Antibody variants against a DNA methyltransferase

The target is a DNA methyltransferase: MQSFTERVVAIIQQIPPGHVMTYGQVAAEAGNPRGARQVVRVLHSMSKKYDLPWHRIINAQGGISTPENAEEKGNAQRQRLTSEGVQFDDKGRIPLEIYRWHPPL

The starting Fv, its heavy (HC) and light (LC) chains each numbered sequentially: VH: EVQLVQSGAEVKKPGSSVKVSCKASGYTFSVYLMHWVRQAPGQGLEWIGEILAYRDIPKYNQKFKDRATLTVDKSTSTAYMELSSLRSEDTAVYYCAREEVDSPDPYEEVWGQGTLVTVSS VL: DIQMTQSPSSVSASVGDRVTITCKASQSIGDDLAWYQQKPGKSPKLLIYKGNNLASGVPSRFSDSGSGTDFTLTISSLQPEDFATYFCQQSDSDHFTFGGGTKVEIK

Predicted complex (target, then binder):
């Protein structure tokens, strides 16, 4: 059986370019609907190791990483999403109704 | 702001079934859990189960597993709790409660107004 | 599964009193405890979640202490609107359980 962390990594790896998932959505798909904070920890500890498309994970409001992350590197998420065809709205948010990916069962 | 409106009070005979509805207003798509909780007159709260509305995955309190069915109709934003083989001890107020799990902070939880189900012969 | 034992079953108190309510879990639940307030004829209202996080709009006179198995809700100075029944609830296992409730009454 796969652990929660293994399931989270597998789900994130499947997100196609130009699509996004929320932290809570990933947690729910990985079998723990209350695990959104654990998904944040997995991204922090595992993204470099597994070359995860971490930029495709956003918050429930359609927002990307907070500015407190290194500025230029925090902007890297926006740049990667834009290069994949994602368009931010006037408030700097991603319209989830357009870009949210629903993994196959 | 999400509001939950439940169906009206029901009077049922022993052995029958009841289906209580819980309609969400406030137009947003999100990943959420809908909980069902009951309270017998003068008694405490008892959790019946929850459903992950995003994927229609229910979990049940083992006490209710054989009699309760939780469903969601996403097109109408309505959750349902059906309880079969009713007995007099099932007389209670039944609540739905929506837990937002898409955003870990701030924690958000909304309750319906409750539905009285009376089981009497 | 996890049983929640809540005490006392009722408390008689005056406005301005400090009120404490305890909740004991049958096994460790870490900080996965919530407190609810319920007034007659109303649905439960979340006060405190996941240890000592106050829900939106809840006054600072409400606080929680403890971890693991023993938890205490404190109302530092009881107000007229605080006369209600209080429930603890654990969310650590595959299902939730509630304590039996504590009725806080005038006098």
């Amino acid at each position: 059986m796969q652990s929660f962390t293994e399931r989270v990594v597998a789900i994130i790896q499947q997100i196609p370019p130009g699509h996004v998932m929320t932290y809570g959505q990933v947690a729910a798909e990985a079998g723990n609907p209350r695990g959104a904070r654990q998904v944040v920890r997995v991204l922090h500890s595992m993204s470099k190791k597994y070359d995860l498309p971490w930029h495709r994970i956003i918050n429930a409001q359609g927002g990307i990483s907070t500015p407190e992350n290194a500025e230029e590197k925090g902007n890297a998420q926006r740049q990667r999403l834009t290069s994949e065809g994602v368009q931010f709205d006037d408030k700097g948010r991603i319209p989830l109704e357009i870009y949210r990916w629903h993994p196959p069962l | 702001e999400v509001q939950l409106v439940q169906s009206g009070a029901e009077v049922k005979k022993p052995g029958s079934s009841v289906k209580v509805s819980c309609k969400a207003s406030g137009y947003t798509f999100s990943v959420y859990l809908m909980h069902w909780v009951r309270q017998a007159p003068g008694q405490g709260l008892e959790w019946i189960g929850e459903i992950l509305a995003y994927r229609d995955i229910p979990k049940y309190n083992q006490k209710f597993k054989d009699r309760a069915t939780l469903t969601v109709d996403k097109s109408t934003s309505t959750a349902y709790m059906e309880l079969s083989s009713l007995r007099s001890e099932d007389t209670a107020v039944y609540y739905c409660a929506r837990e937002e799990v898409d955003s870990p902070d701030p924690y958000e939880e909304v309750w319906g107004q409750g539905t009285l189900v009376t089981v009497s012969s | 599964d996890i049983q929640m034992t809540q005490s006392p079953s009722s408390v008689s108190a005056s406005v301005g009193d400090r009120v404490t309510i305890t909740c004991k879990a049958s096994q460790s639940i870490g900080d996965d405890l919530a407190w609810y307030q319920q007034k007659p004829g109303k649905s439960p209202k979340l006060l405190i979640y996941k240890g000592n996080n106050l829900a939106s709009g809840v006054p600072s006179r409400f606080s929680d202490s403890g971890s693991g198995t023993d938890f205490t809700l404190t109302i530092s100075s009881l107000q007229p609107e605080d006369f209600a029944t209080y429930f603890c609830q654990q969310s650590d296992s595959d299902h939730f359980t509630f304590g039996g409730g504590t009725k806080v009454e005038i006098k």

All structures and binding outcomes here are computed predictions, not laboratory measurements.

Q: Is HC F29Q/D102Q, in CDR-H1 and CDR-H3, positive, negative or null for affinity?

A: Strongly negative, by prediction, so the start remains the incumbent. HC F29 lies against target R100 and H102, while HC D102 hydrogen-bonds to target T22 and forms a salt bridge with R100. The variant cannot be placed reliably, and neither swap can be blamed alone.

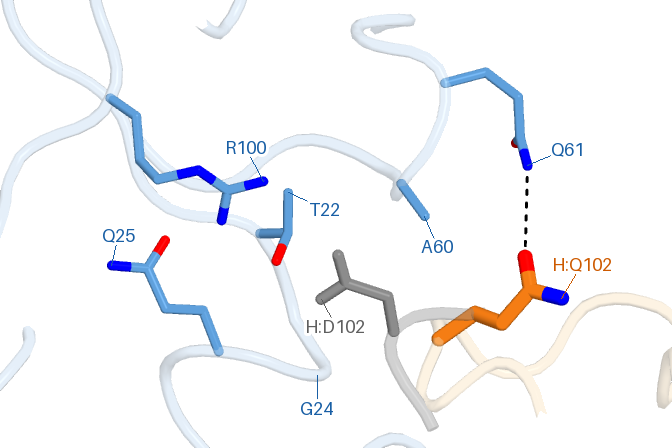
HC D102Q, old side chain gray and new orange, with target residues including T22, A60 and R100 in blue. Here and below, any dashes link polar atoms that lie close in one sampled model; the text goes by what most predictions agree on, which may be fewer bonds.

Q: Does binding survive HC V101F, in CDR-H3, intact?

A: No, predicted binding weakens sharply. The valine rests on P33 in a target loop, and with phenylalanine no dependable pose emerges. The ring may be too large for the space.

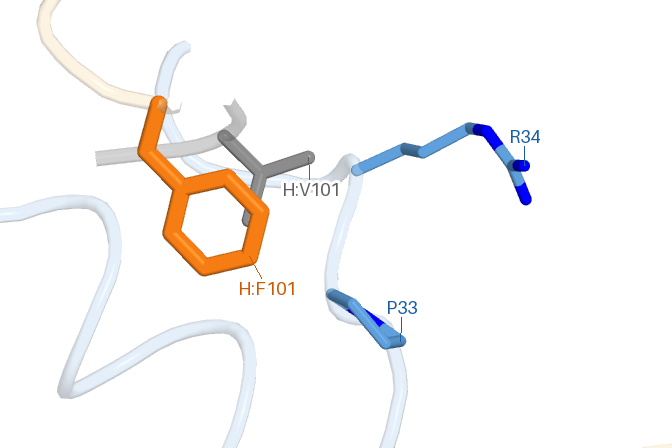
HC V101F, overlaid on the earlier pose, near target P33 and R34.

Q: Does HC Y54K, in CDR-H2, retain less affinity than the incumbent?

A: Yes, far less is predicted. The tyrosine lies against Q25 and E29 on a target helix and hydrogen-bonds to them. Lysine leaves the pose uncertain, suggesting that a charge complementary to target E29 cannot replace the ring and hydroxyl.

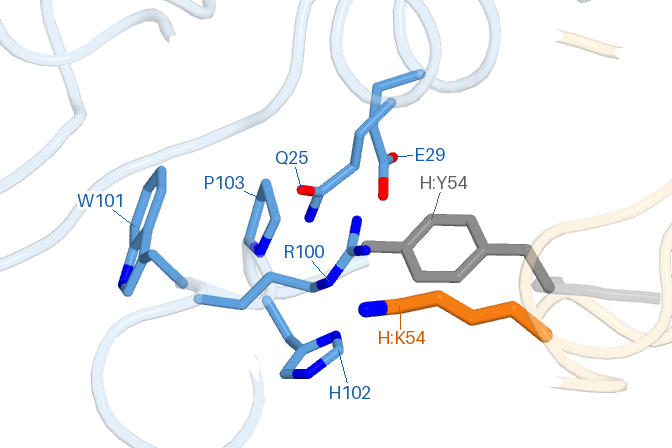
HC Y54K, overlaid on the earlier pose, near target Q25 and E29.

Q: How does HC F29S/P104V, in CDR-H1 and CDR-H3, rate for affinity?

A: Null, as modelled, and the incumbent stays. HC S29 gives up the contacts with target R100 and H102, while HC V104 keeps target A36 and R37 and adds Y23 and V40. Both swaps may be harmless, or their effects may cancel.

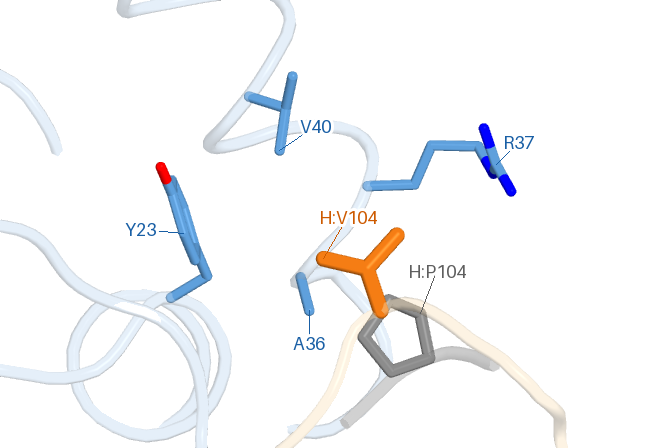
HC P104V with target Y23, A36, R37 and V40.

Q: Does binding survive HC R55P/S103R, in CDR-H2 and CDR-H3?

A: It is predicted to weaken greatly. HC R55 pairs with target E29 and hydrogen-bonds to the backbone of target P103, whereas HC S103 only grazes target A60. The variant has no reliable pose. Proline could distort its loop or arginine could crowd the interface, but the two are not separated.

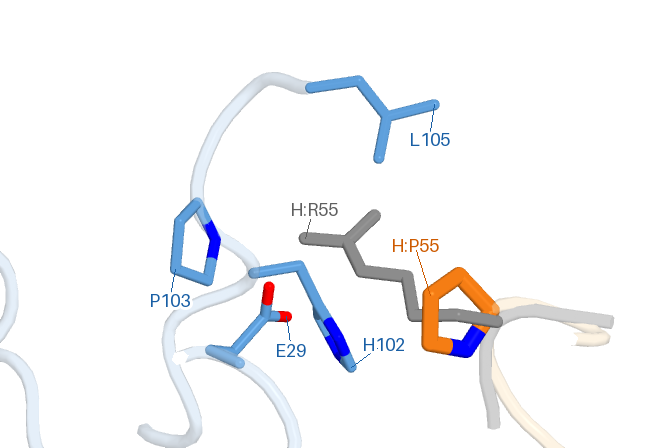
HC R55P, overlaid on the earlier pose, near target E29 and P103.

Q: Does HC V101T hold less affinity than the incumbent?

A: No, it is predicted to hold more, and becomes the incumbent. Threonine sits on target P33 just as valine does, so the contacts do not explain the gain. A hydroxyl on the same small, branched shape may suit partly polar surroundings.

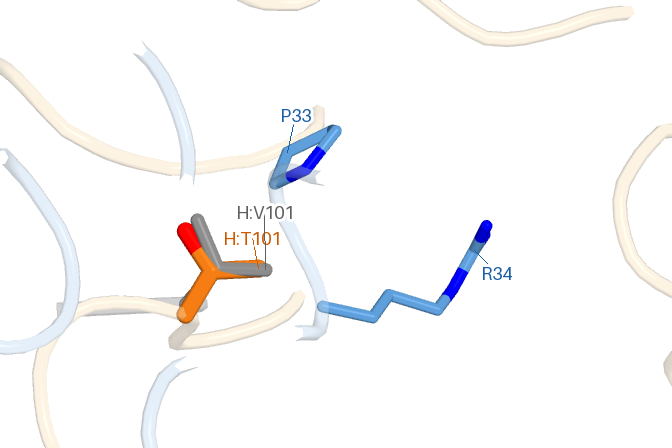
HC V101T with target P33 and R34.

Q: Is HC F29G/V31H, both in CDR-H1, positive, negative or null?

A: Strongly negative, by prediction. In this incumbent HC F29 touches target A60, and HC V31 leans on target Q25. The variant yields no trustworthy pose, and this pair alone cannot show which swap is responsible.

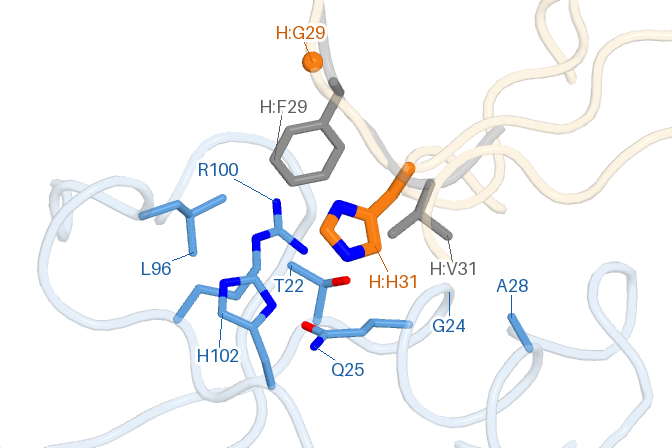
HC F29G/V31H with target G24, Q25 and R100.

Q: Does binding survive HC F29G alone?

A: Yes, predicted binding improves, and the swap is kept. Glycine loses the contact with target A60 and makes no lasting replacement, so any benefit may come from less bulk or a freer loop. The comparison also points to HC V31H as the damaging swap in the previous pair, perhaps through crowding at target Q25.

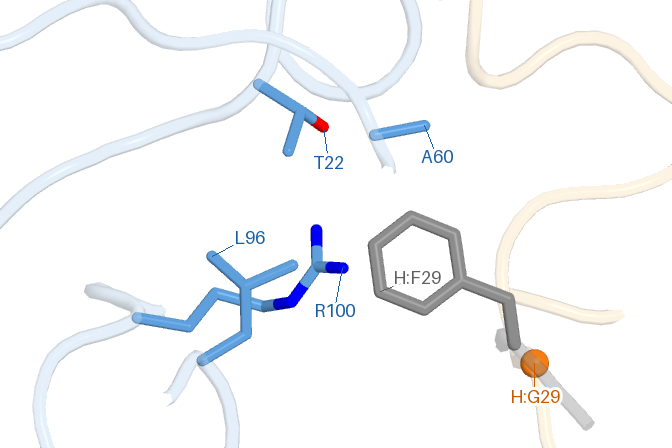
HC F29G with target T22, A60 and R100.

Q: Does HC T101Q retain less affinity than the incumbent?

A: Yes, much less, as computed. Threonine here only brushes target G24, P33 and A36, yet glutamine leaves the complex without a dependable pose. Taken with phenylalanine, this suggests that polarity cannot make up for excess size.

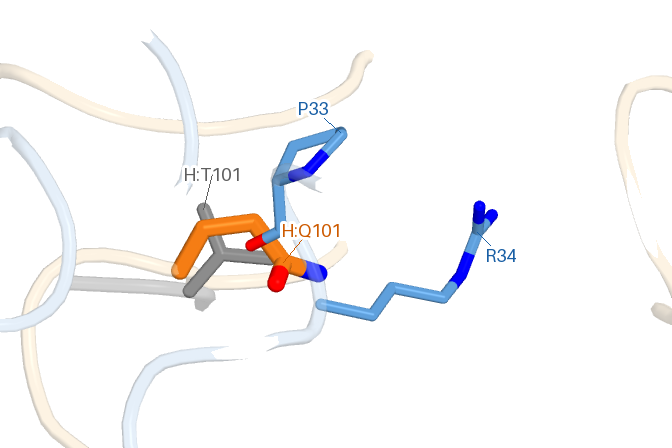
HC T101Q with target P33 and R34.

Q: How does HC P104E rate for affinity?

A: Null, by prediction, so proline stays. Its ring lies against target Y23, A36, R37 and V40, all in helices. Glutamate instead hydrogen-bonds to target N59, while HC D102 loses hydrogen bonds to the backbone of target G24 and Q25. The position seems to accept quite different chemistry.

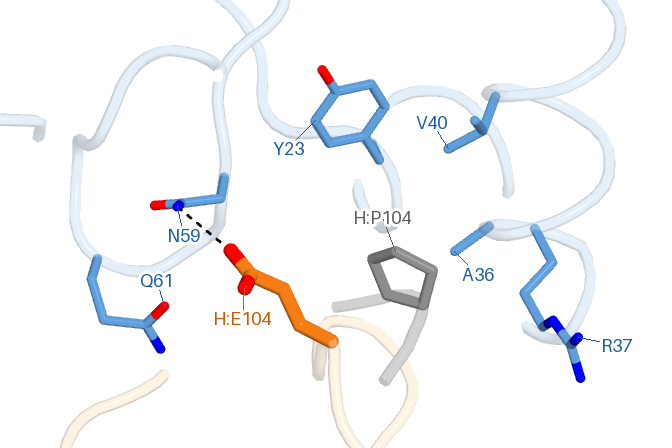
HC P104E with target Y23, A36, V40 and N59.

Q: Does binding survive HC L52D, in CDR-H2, intact?

A: Yes, and it is predicted to improve, making this the incumbent. Leucine touches target A28 and P33, and aspartate keeps only P33. HC Y54 and HC R55 now contact target A28, the arginine trading its bonds with target E29 and P103 for a hydrogen bond to the A28 backbone. The smaller acidic residue may let its neighbours settle against the helix.

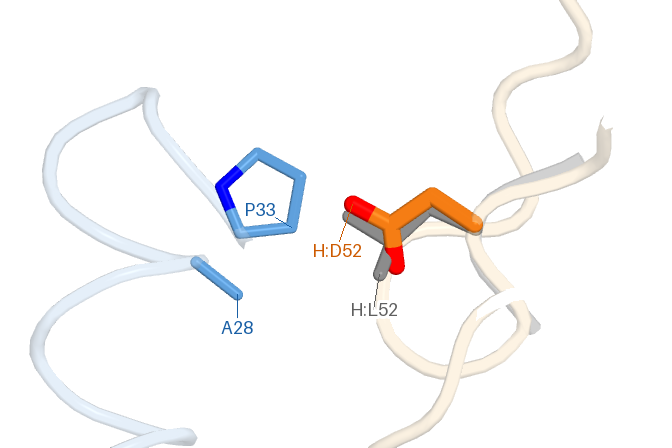
HC L52D with target A28 and P33.

Q: Does HC S103L/P106S, both in CDR-H3, retain less affinity?

A: No, it holds more in the prediction, and both swaps carry forward. HC S103 skims target A36, A60 and Q61, and leucine skims only Q61. HC position 106 has no stable contact before or after, and HC D102 loses some bonding to the target backbone. These contacts do not explain the gain, and neither swap earns the credit alone.

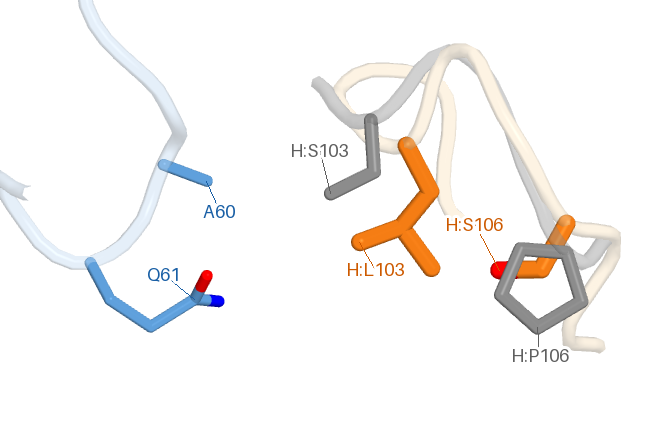
HC S103L/P106S with target A60 and Q61.

Q: Is LC F96V, in CDR-L3, positive, negative or null?

A: Null, as computed, and the incumbent stands. The phenylalanine by now only grazes target R34, and valine makes no consistent contact. The ring appears to contribute little.

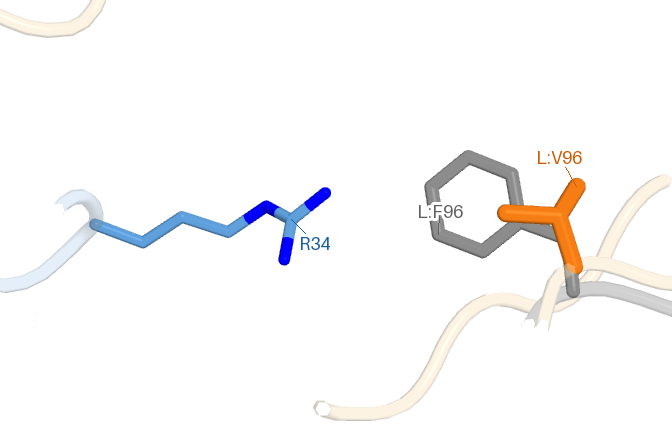
LC F96V with target R34.

Q: Does binding survive HC V31Q/LC F96Q intact?

A: No, predicted binding weakens. HC Q31 keeps valine's contacts with target G24 and Q25 and adds a hydrogen bond to the G24 backbone, but HC R55 loses its bond to target A28. LC Q96 still brushes target R34. The tolerance of LC F96V makes HC V31Q the likelier cause, though it is not isolated.

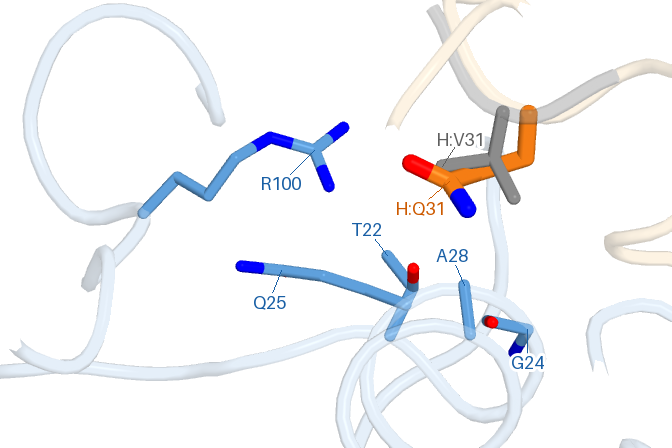
HC V31Q with target G24, Q25 and A28.

Q: Does HC D102E retain less affinity than the incumbent?

A: Yes, far less is expected. Both acids hydrogen-bond to target T22 and touch A60, and glutamate even adds a salt bridge with target R100. However, it bonds to target G24 through its backbone instead of its side chain, and both it and HC V31 stop packing there. The extra methylene may spoil a close fit at the start of the helix.

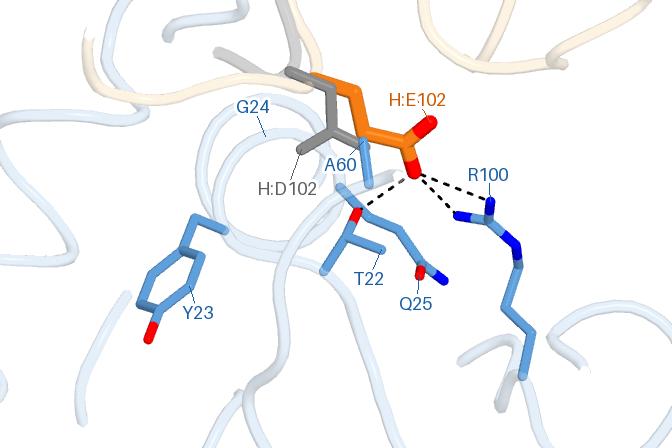
HC D102E with target T22, G24, A60 and R100.

Q: How does HC T101D rate for affinity?

A: Strongly negative, by prediction. Aspartate leaves target P33 for a salt bridge with target R37, and HC P104 shifts from target Y23, A36 and V40 to N59. The new charge pair may pull the loop out of a better arrangement.

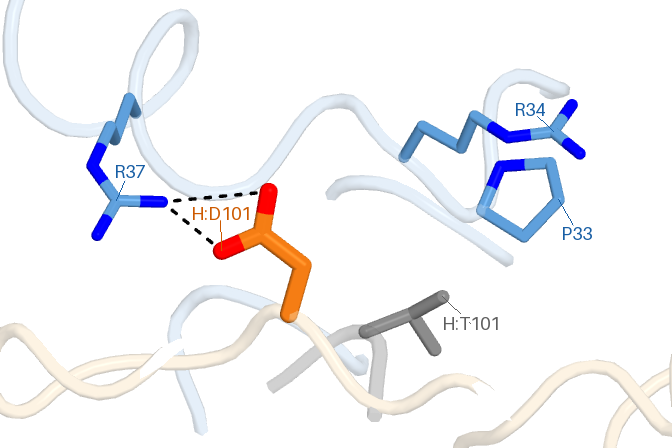
HC T101D with target P33, R34 and R37.

Q: Does binding survive HC S30G/R55H, in CDR-H1 and CDR-H2, intact?

A: No, it weakens, as modelled. Glycine drops a faint contact with target R100. Histidine rests on target A28 and E29 but lacks arginine's hydrogen bond to the A28 backbone and its contact with target G31. Shorter reach may matter, although the swaps are not tested apart.

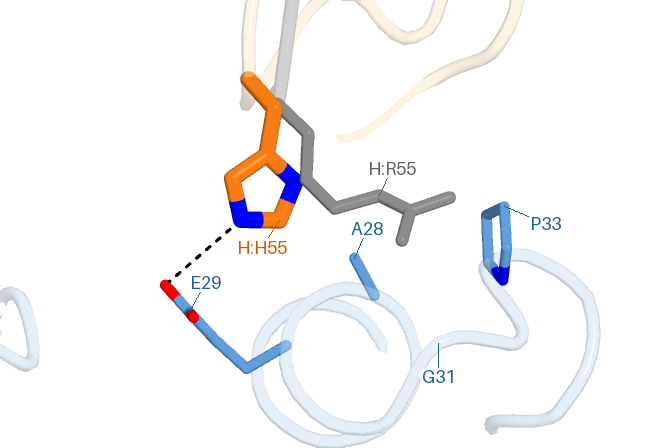
HC R55H with target A28, E29 and G31.

The best design carries HC F29G/L52D/V101T/S103L/P106S and is predicted to bind far better than the start, with a confidently modelled interface: VH: EVQLVQSGAEVKKPGSSVKVSCKASGYTGSVYLMHWVRQAPGQGLEWIGEIDAYRDIPKYNQKFKDRATLTVDKSTSTAYMELSSLRSEDTAVYYCAREETDLPDSYEEVWGQGTLVTVSS VL: DIQMTQSPSSVSASVGDRVTITCKASQSIGDDLAWYQQKPGKSPKLLIYKGNNLASGVPSRFSDSGSGTDFTLTISSLQPEDFATYFCQQSDSDHFTFGGGTKVEIK

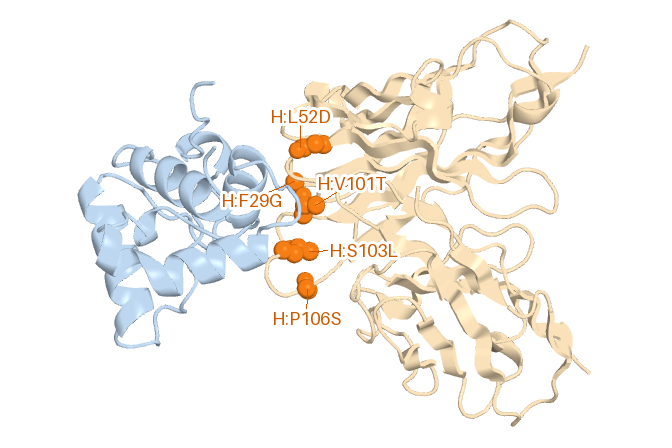
The final complex, target pale blue and binder pale orange, with side chains that differ from the start as orange spheres.

For this target, the predictions favor a small, branched, uncharged residue at HC 101 against target P33, preferably threonine, and the short acid HC D102 at target T22 and G24. Along the target helix from G24 to E29, they favor compact HC V31, the ring and hydroxyl of HC Y54, and probably the long reach of HC R55. HC E50 and HC E99 pair with target R34, with HC L33 alongside, though these three are never varied.

Around that core, the predictions prefer glycine at HC 29, aspartate at HC 52 and the HC L103/S106 pair, while HC 104 and LC 96 tolerate some change. They disfavor bulk or negative charge at HC 101, a longer acid at HC 102, lysine at HC 54 and histidine at HC 31. An added salt bridge is no assurance of better predicted binding when close packing is lost with it.